The target is a PqqD family protein from an Ignavibacteria bacterium.

Target sequence: MIKSIFKKLSKQKTRIQNQVNLYDLIPQRNFEYEINKENLVNILVPKFSNKFLVQNLLPRLKAPYIKIKLDEIGSAVWLEIDGQKNVGEIARQLEERFGERIQPIEERLAKFFAQLNSNKFITFKKKE

Starting nanobody binder, numbered sequentially along the chain: QVQLQESGGGLVQAGGSLRLSCAASGNTSSIIAMGWYRQAPGKEREFVAGISISGITGYADSVKGRFTISRDNAKNTVYLQMNSLKPEDTAVYYCAVIGVVRGPGVYLRLYWGQGTQVTVSS

Co-folded model of the target and the binder:
Amino acid sequence: MIKSIFKKLSKQKTRIQNQVNLYDLIPQRNFEYEINKENLVNILVPKFSNKFLVQNLLPRLKAPYIKIKLDEIGSAVWLEIDGQKNVGEIARQLEERFGERIQPIEERLAKFFAQLNSNKFITFKKKE
Amino acid sequence: QVQLQESGGGLVQAGGSLRLSCAASGNTSSIIAMGWYRQAPGKEREFVAGISISGITGYADSVKGRFTISRDNAKNTVYLQMNSLKPEDTAVYYCAVIGVVRGPGVYLRLYWGQGTQVTVSS
């Protein structure tokens, strides 16, 4: 939810209050994914959140997921998220791979990670 | 930098409605989210509602169903429609905006408005 990013920023009690260096954050995926026929990532979001339906209807039904398709650059970003690298390390790898195609990388990654986090597709680890 | 101008506060009877507005100016292309906080006397400032540039919203539990956040991207303006107001909603309401700031790396920075008083009489 968008609420978590606001709360993280509002709680900063450093010399530069209300600011977080995005590049120091470590993203972690919250959902499974697949590679589709176009060699792009589909994020697999479960259709059911009800515990009873999940347990009793079993997702043997052919389509238990909503599939969220990422474009080429979004797919590359998603695939670099391993719960260990911070955003800065991911940015360096993507710059090396895409060069001018990903510029201006700082704004693009900030907006993309904010969108992923708002949709709960990722979380950021709290560790320093 | 981002500058924020709030409007729409005032005095209203319990059960009534108010609509707050916050216009952003300056480096508005850097904005990724806009929202509202409030602070009642003797209490900490608390999150009320937020909206991302893609339109994803979030609300505090105490205001869900009564408050609606929306935005006009062309005007870089966020609105808070407050319905079914209660005396407990009395607070200074602050516009809050998250922007991207470049430096060694990239930063997310929270900008604050000056606040607008909302008073709900019983």

However plausible, the structures and binding effects described here are computed, not measured.

Q: Should I worry that G105D might wreck binding?

A: No, it is predicted to enhance it. The CDR3 glycine only grazes target Y23, whereas aspartate packs against Y23 and N21 and hydrogen-bonds to N21. These gains apparently outweigh the nearby like charge of target D24 and lost packing between binder V106 and target L22. This design becomes the template, the best so far, on which the next trial builds.

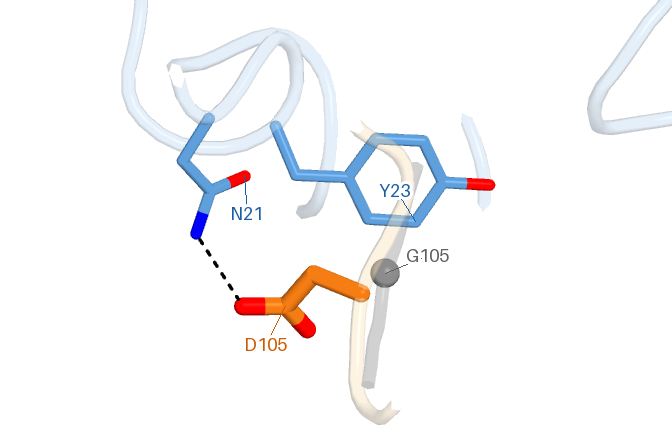
G105D beside target N21 and Y23, with the old side chain gray, the new one orange and target residues blue. The close-ups each come from a single predicted structure, whose polar contacts are dashed; a bond that most other predictions lack is treated as absent in the text.

Q: Is I98A favourable or unfavourable for binding?

A: Strongly unfavourable, by prediction. This CDR3 isoleucine rests on target I5, F6 and L9, a hydrophobic helical patch that alanine is probably too short to cover. No reliable complex emerges.

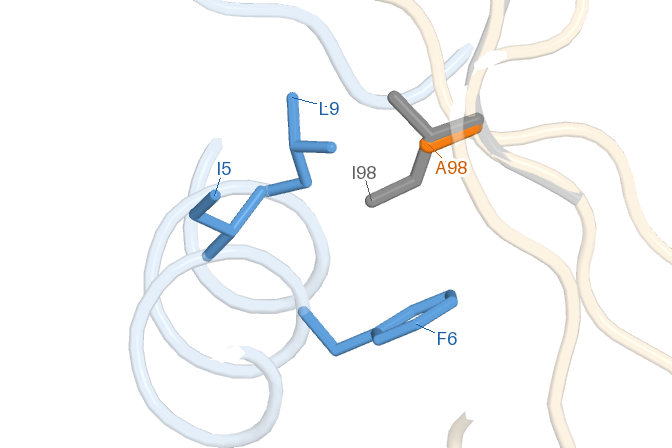
I98A with target I5, F6 and L9.

Q: Is T57S an upgrade over the template?

A: No, it is a predicted sideways move. Either CDR2 residue merely brushes target I2, so the methyl group seems dispensable. The template keeps threonine.

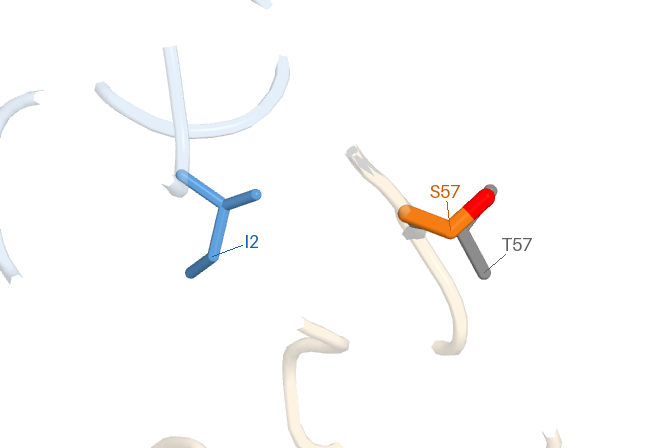
T57S with target I2.

Q: Does V106M give better affinity than the template has?

A: No, predicted affinity is far poorer. In CDR3, valine forms a backbone hydrogen bond with target L22 and packs against Y23 and E106. Methionine yields no trustworthy pose, perhaps because a long, flexible chain fits this spot badly.

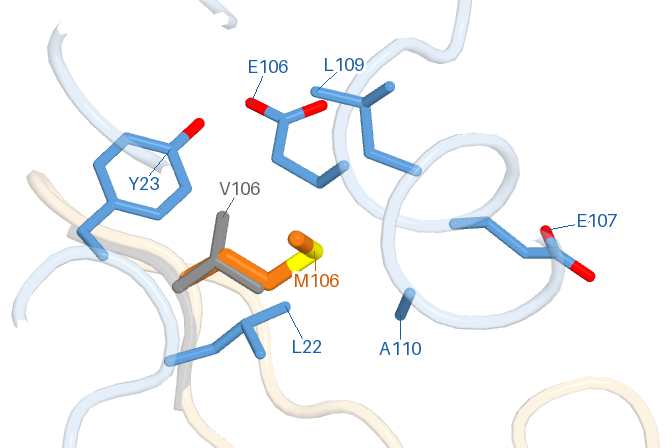
V106M with target L22, Y23, E106 and A110.

Q: Does L110I reduce binding?

A: Yes, sharply, in the prediction. The CDR3 leucine touches target F6, L9 and S10 while its backbone bonds to that of N18. Isoleucine cannot be placed with confidence. It is equally hydrophobic but branches nearer the backbone, so shape is the likely problem.

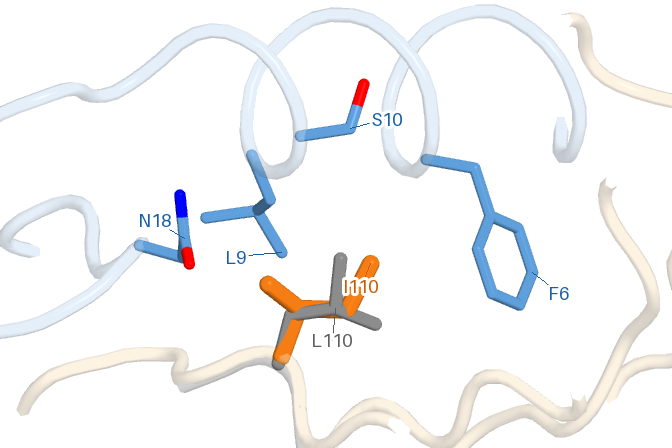
L110I with target F6, L9, S10 and N18.

Q: I'm worried L108Y might wreck binding. Should I be?

A: No, binding is predicted to improve. Tyrosine keeps the CDR3 leucine's packing on target L9, V20 and L22 and its backbone bond to V20. It also reaches I5 and A110 and hydrogen-bonds to the backbone of A110 and A114, so a ring with a polar tip seems to suit this pocket. Binder V106 regains target L22, and binder D105 is no longer close to target D24. L108Y joins the template.

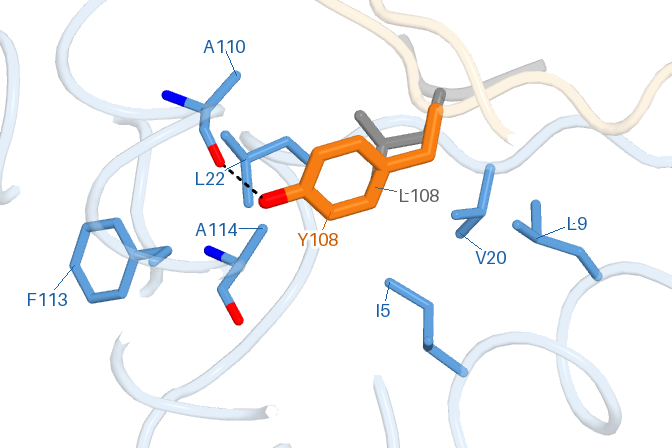
L108Y with target I5, L9, V20, L22, A110 and A114.

Q: Is V106R favourable or unfavourable?

A: It is computed to be very unfavourable. Valine packs against target L22, Y23 and E106, while arginine gives no dependable complex. Although it could in principle pair with E106, it fares like methionine, suggesting that this site needs a compact side chain.

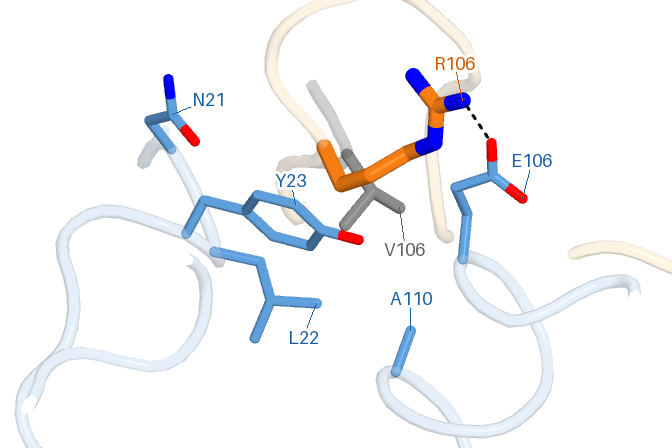
V106R with target L22, Y23 and E106.

Q: Is D105N an upgrade?

A: No, it is a predicted downgrade. Asparagine still touches target N21 but loses aspartate's hydrogen bond to it and the packing on Y23. The two are similar in size, so the carboxylate, a stronger hydrogen-bond acceptor, probably matters.

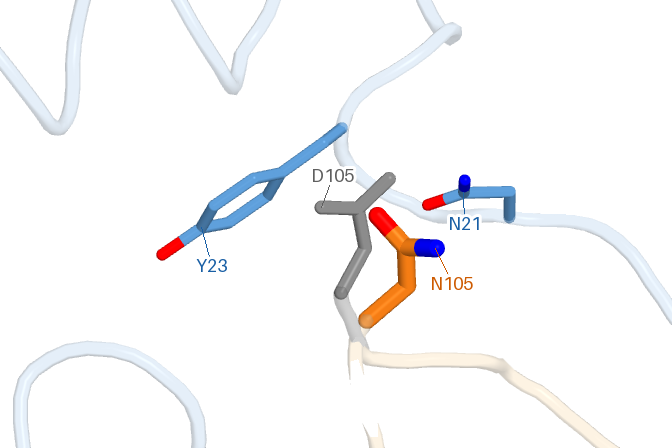
D105N with target N21 and Y23.

Q: Does R102K bring better affinity?

A: No, expected affinity is poorer. The CDR3 arginine forms a salt bridge with target E106, whereas lysine only leans on E107. Binder Y108 picks up target L25, but binder D105 loses target Y23. Positive charge alone seems insufficient without arginine's reach and broad guanidinium group.

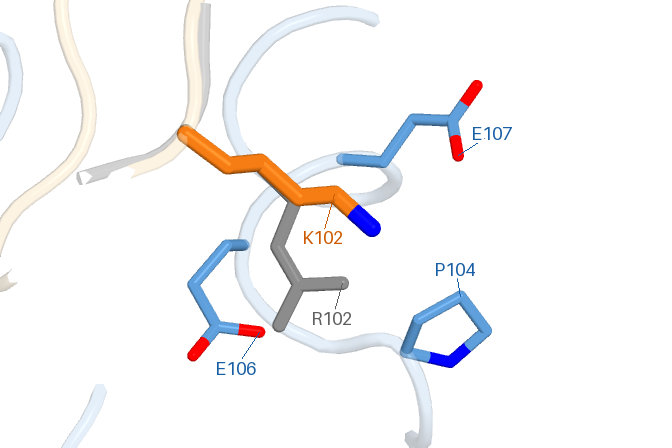
R102K with target E106 and E107.

Q: Does Y108F reduce binding?

A: Yes, it is predicted to. Phenylalanine preserves the backbone bond to target V20 and most of the packing, though not that on V20. Without the hydroxyl, the hydrogen bonds to the backbone of A110 and A114 disappear, which likely explains the loss.

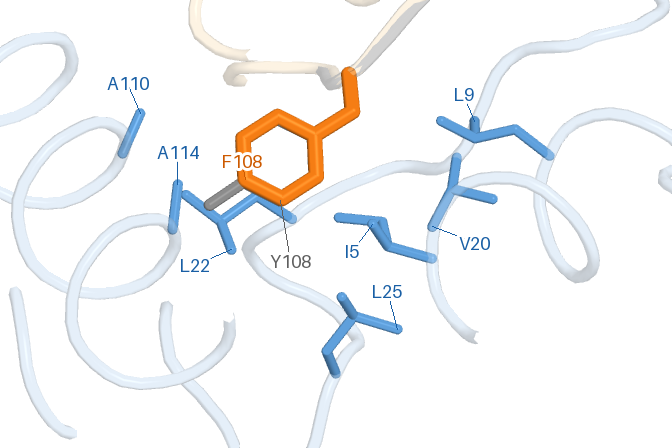
Y108F with target I5, L9, V20, L22, A110 and A114.

Q: Should I fear that G50L will wreck binding?

A: Yes, predicted binding is far worse. This CDR2 glycine lies just within reach of target I2 and F6, yet leucine produces no credible pose. A bulky, purely nonpolar group may be hard to accommodate here, though the contacts do not settle why.

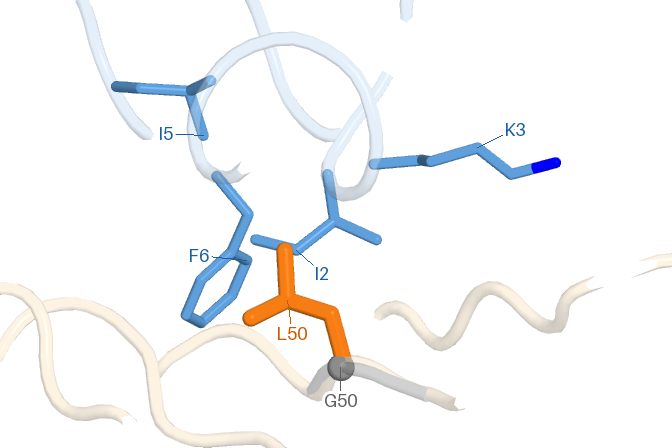
G50L laid onto the earlier design's pose, with target I2, K3, I5 and F6.

Q: Is S29G favourable or unfavourable?

A: Neither; it looks neutral in the prediction. This CDR1 position hydrogen-bonds to target K111 through its backbone, which glycine does too. The template retains serine.

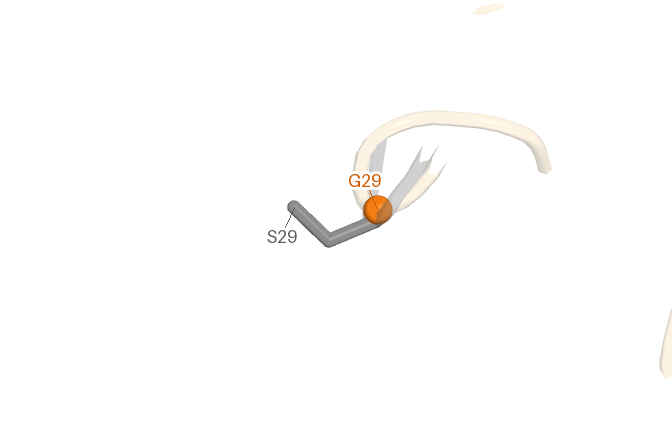
S29G, with no target residue close enough to be drawn.

Q: Is Y108E an upgrade over the template?

A: No, it is a severe predicted downgrade, with no convincing complex. Glutamate likely puts a charge among the hydrophobic target residues I5, L9, V20 and L22. It also lacks tyrosine's ring and cannot ordinarily donate hydrogen bonds to the backbone of A110 and A114.

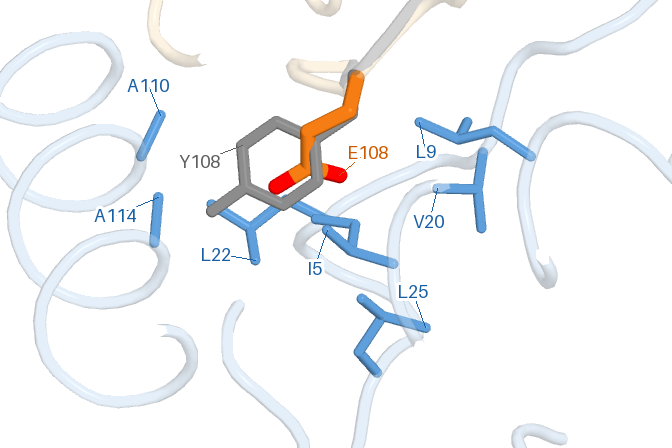
Y108E laid onto the earlier design's pose, with target I5, L9, V20, L22, A110 and A114.

Q: Does G58H give better affinity?

A: No, modelled affinity is about equal. In CDR2, histidine packs against target M1 and I2, where glycine only skims I2. Losses elsewhere may cancel that gain: hydrogen bonds from binder Y37 to target S10 and binder Y59 to target K3, and binder Y108's packing on target L9. The template is unchanged.

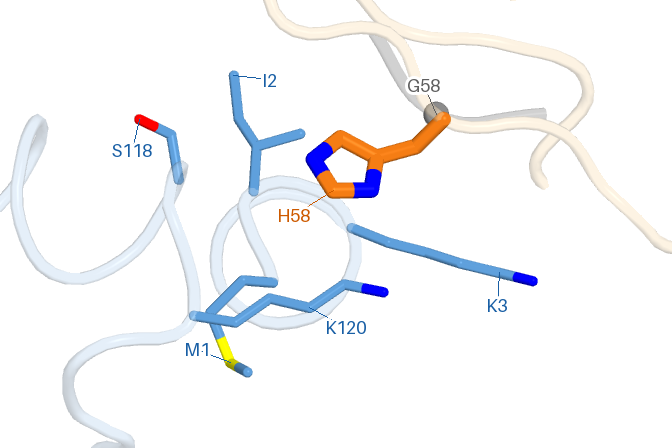
G58H with target M1, I2 and K3.

Q: Does G50D reduce binding?

A: No, it increases predicted binding. Where glycine hardly meets the target, aspartate packs on I2 and hydrogen-bonds to the backbone of M1 and I2. A carboxylate suits the free backbone NH groups at the start of a helix, which may be why it is accepted where the similarly sized leucine is not. The gain comes despite binder A33 leaving target F6 and binder Y37 losing its bonds to the backbone of target F6 and K7. G50D enters the template.

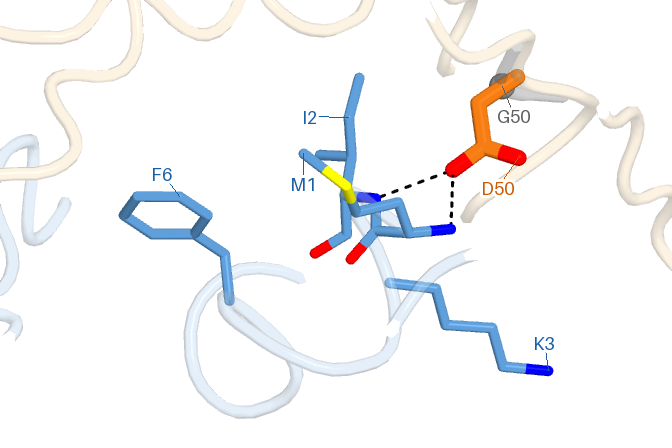
G50D with target M1, I2, K3 and F6.

Q: Should I worry about I32V wrecking binding?

A: No, it seems to leave predicted binding alone. Valine keeps the CDR1 isoleucine's contacts with target M1 and A114 and adds K111, while binder Y108 gains target M1 and A114. Either branched hydrophobic residue appears adequate, and isoleucine stays.

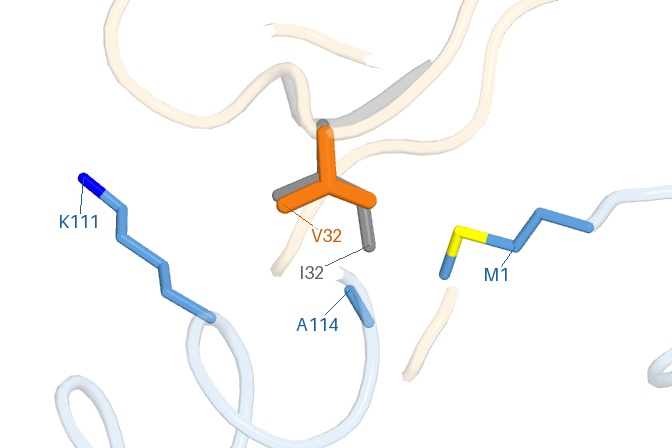
I32V with target M1, K111 and A114.

Q: Is I98W favourable or unfavourable?

A: Unfavourable, as computed, though less so than alanine. Tryptophan touches target I2 and F6, as isoleucine now does, but binder L110 loses target L9 and binder D105 approaches the like-charged target D24. Binder S29 bonding to target K111 and binder Y108 touching target A114 do not compensate. The large ring may displace its neighbours.

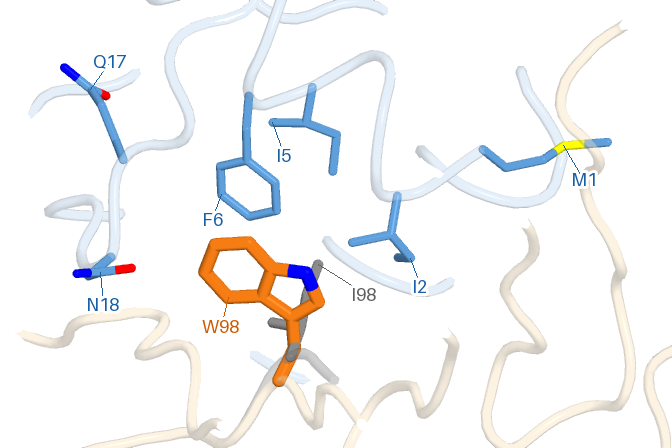
I98W with target M1, I2, I5 and F6.

The best design overall carries G105D+L108Y+G50D. Its interface is confidently modelled, and it is predicted to bind far better than the start.

Final sequence: QVQLQESGGGLVQAGGSLRLSCAASGNTSSIIAMGWYRQAPGKEREFVADISISGITGYADSVKGRFTISRDNAKNTVYLQMNSLKPEDTAVYYCAVIGVVRGPDVYYRLYWGQGTQVTVSS

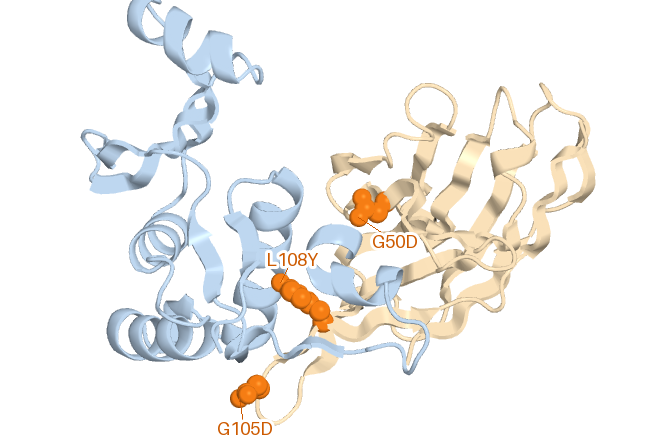
The final complex, with the target pale blue, the binder pale orange and side chains that differ from the start as orange spheres.

Q: What does this target want from a binder?

A: The predictions favour a CDR3 whose backbone at V106, Y108 and L110 pairs with target L22, V20 and N18, and whose side chains fit closely: compact valine at 106, leucine at 110 and mid-sized isoleucine at 98 against target I2 and F6. Binder position 108 does best with tyrosine, whose ring fills a hydrophobic pocket while its hydroxyl reaches the target backbone at A110 and A114.

Around this core, they favour binder D50 at the target's N-terminus, binder D105 against target N21 and Y23, and binder R102 paired with target E106. Binder positions 29, 32, 57 and 58 tolerate the substitutions tried without predicted gain.

The things to avoid in the binder are long side chains at 106, very small or large ones at 98, leucine at 50 and glutamate at 108. Even the conservative L110I, D105N, R102K and Y108F weaken predicted binding.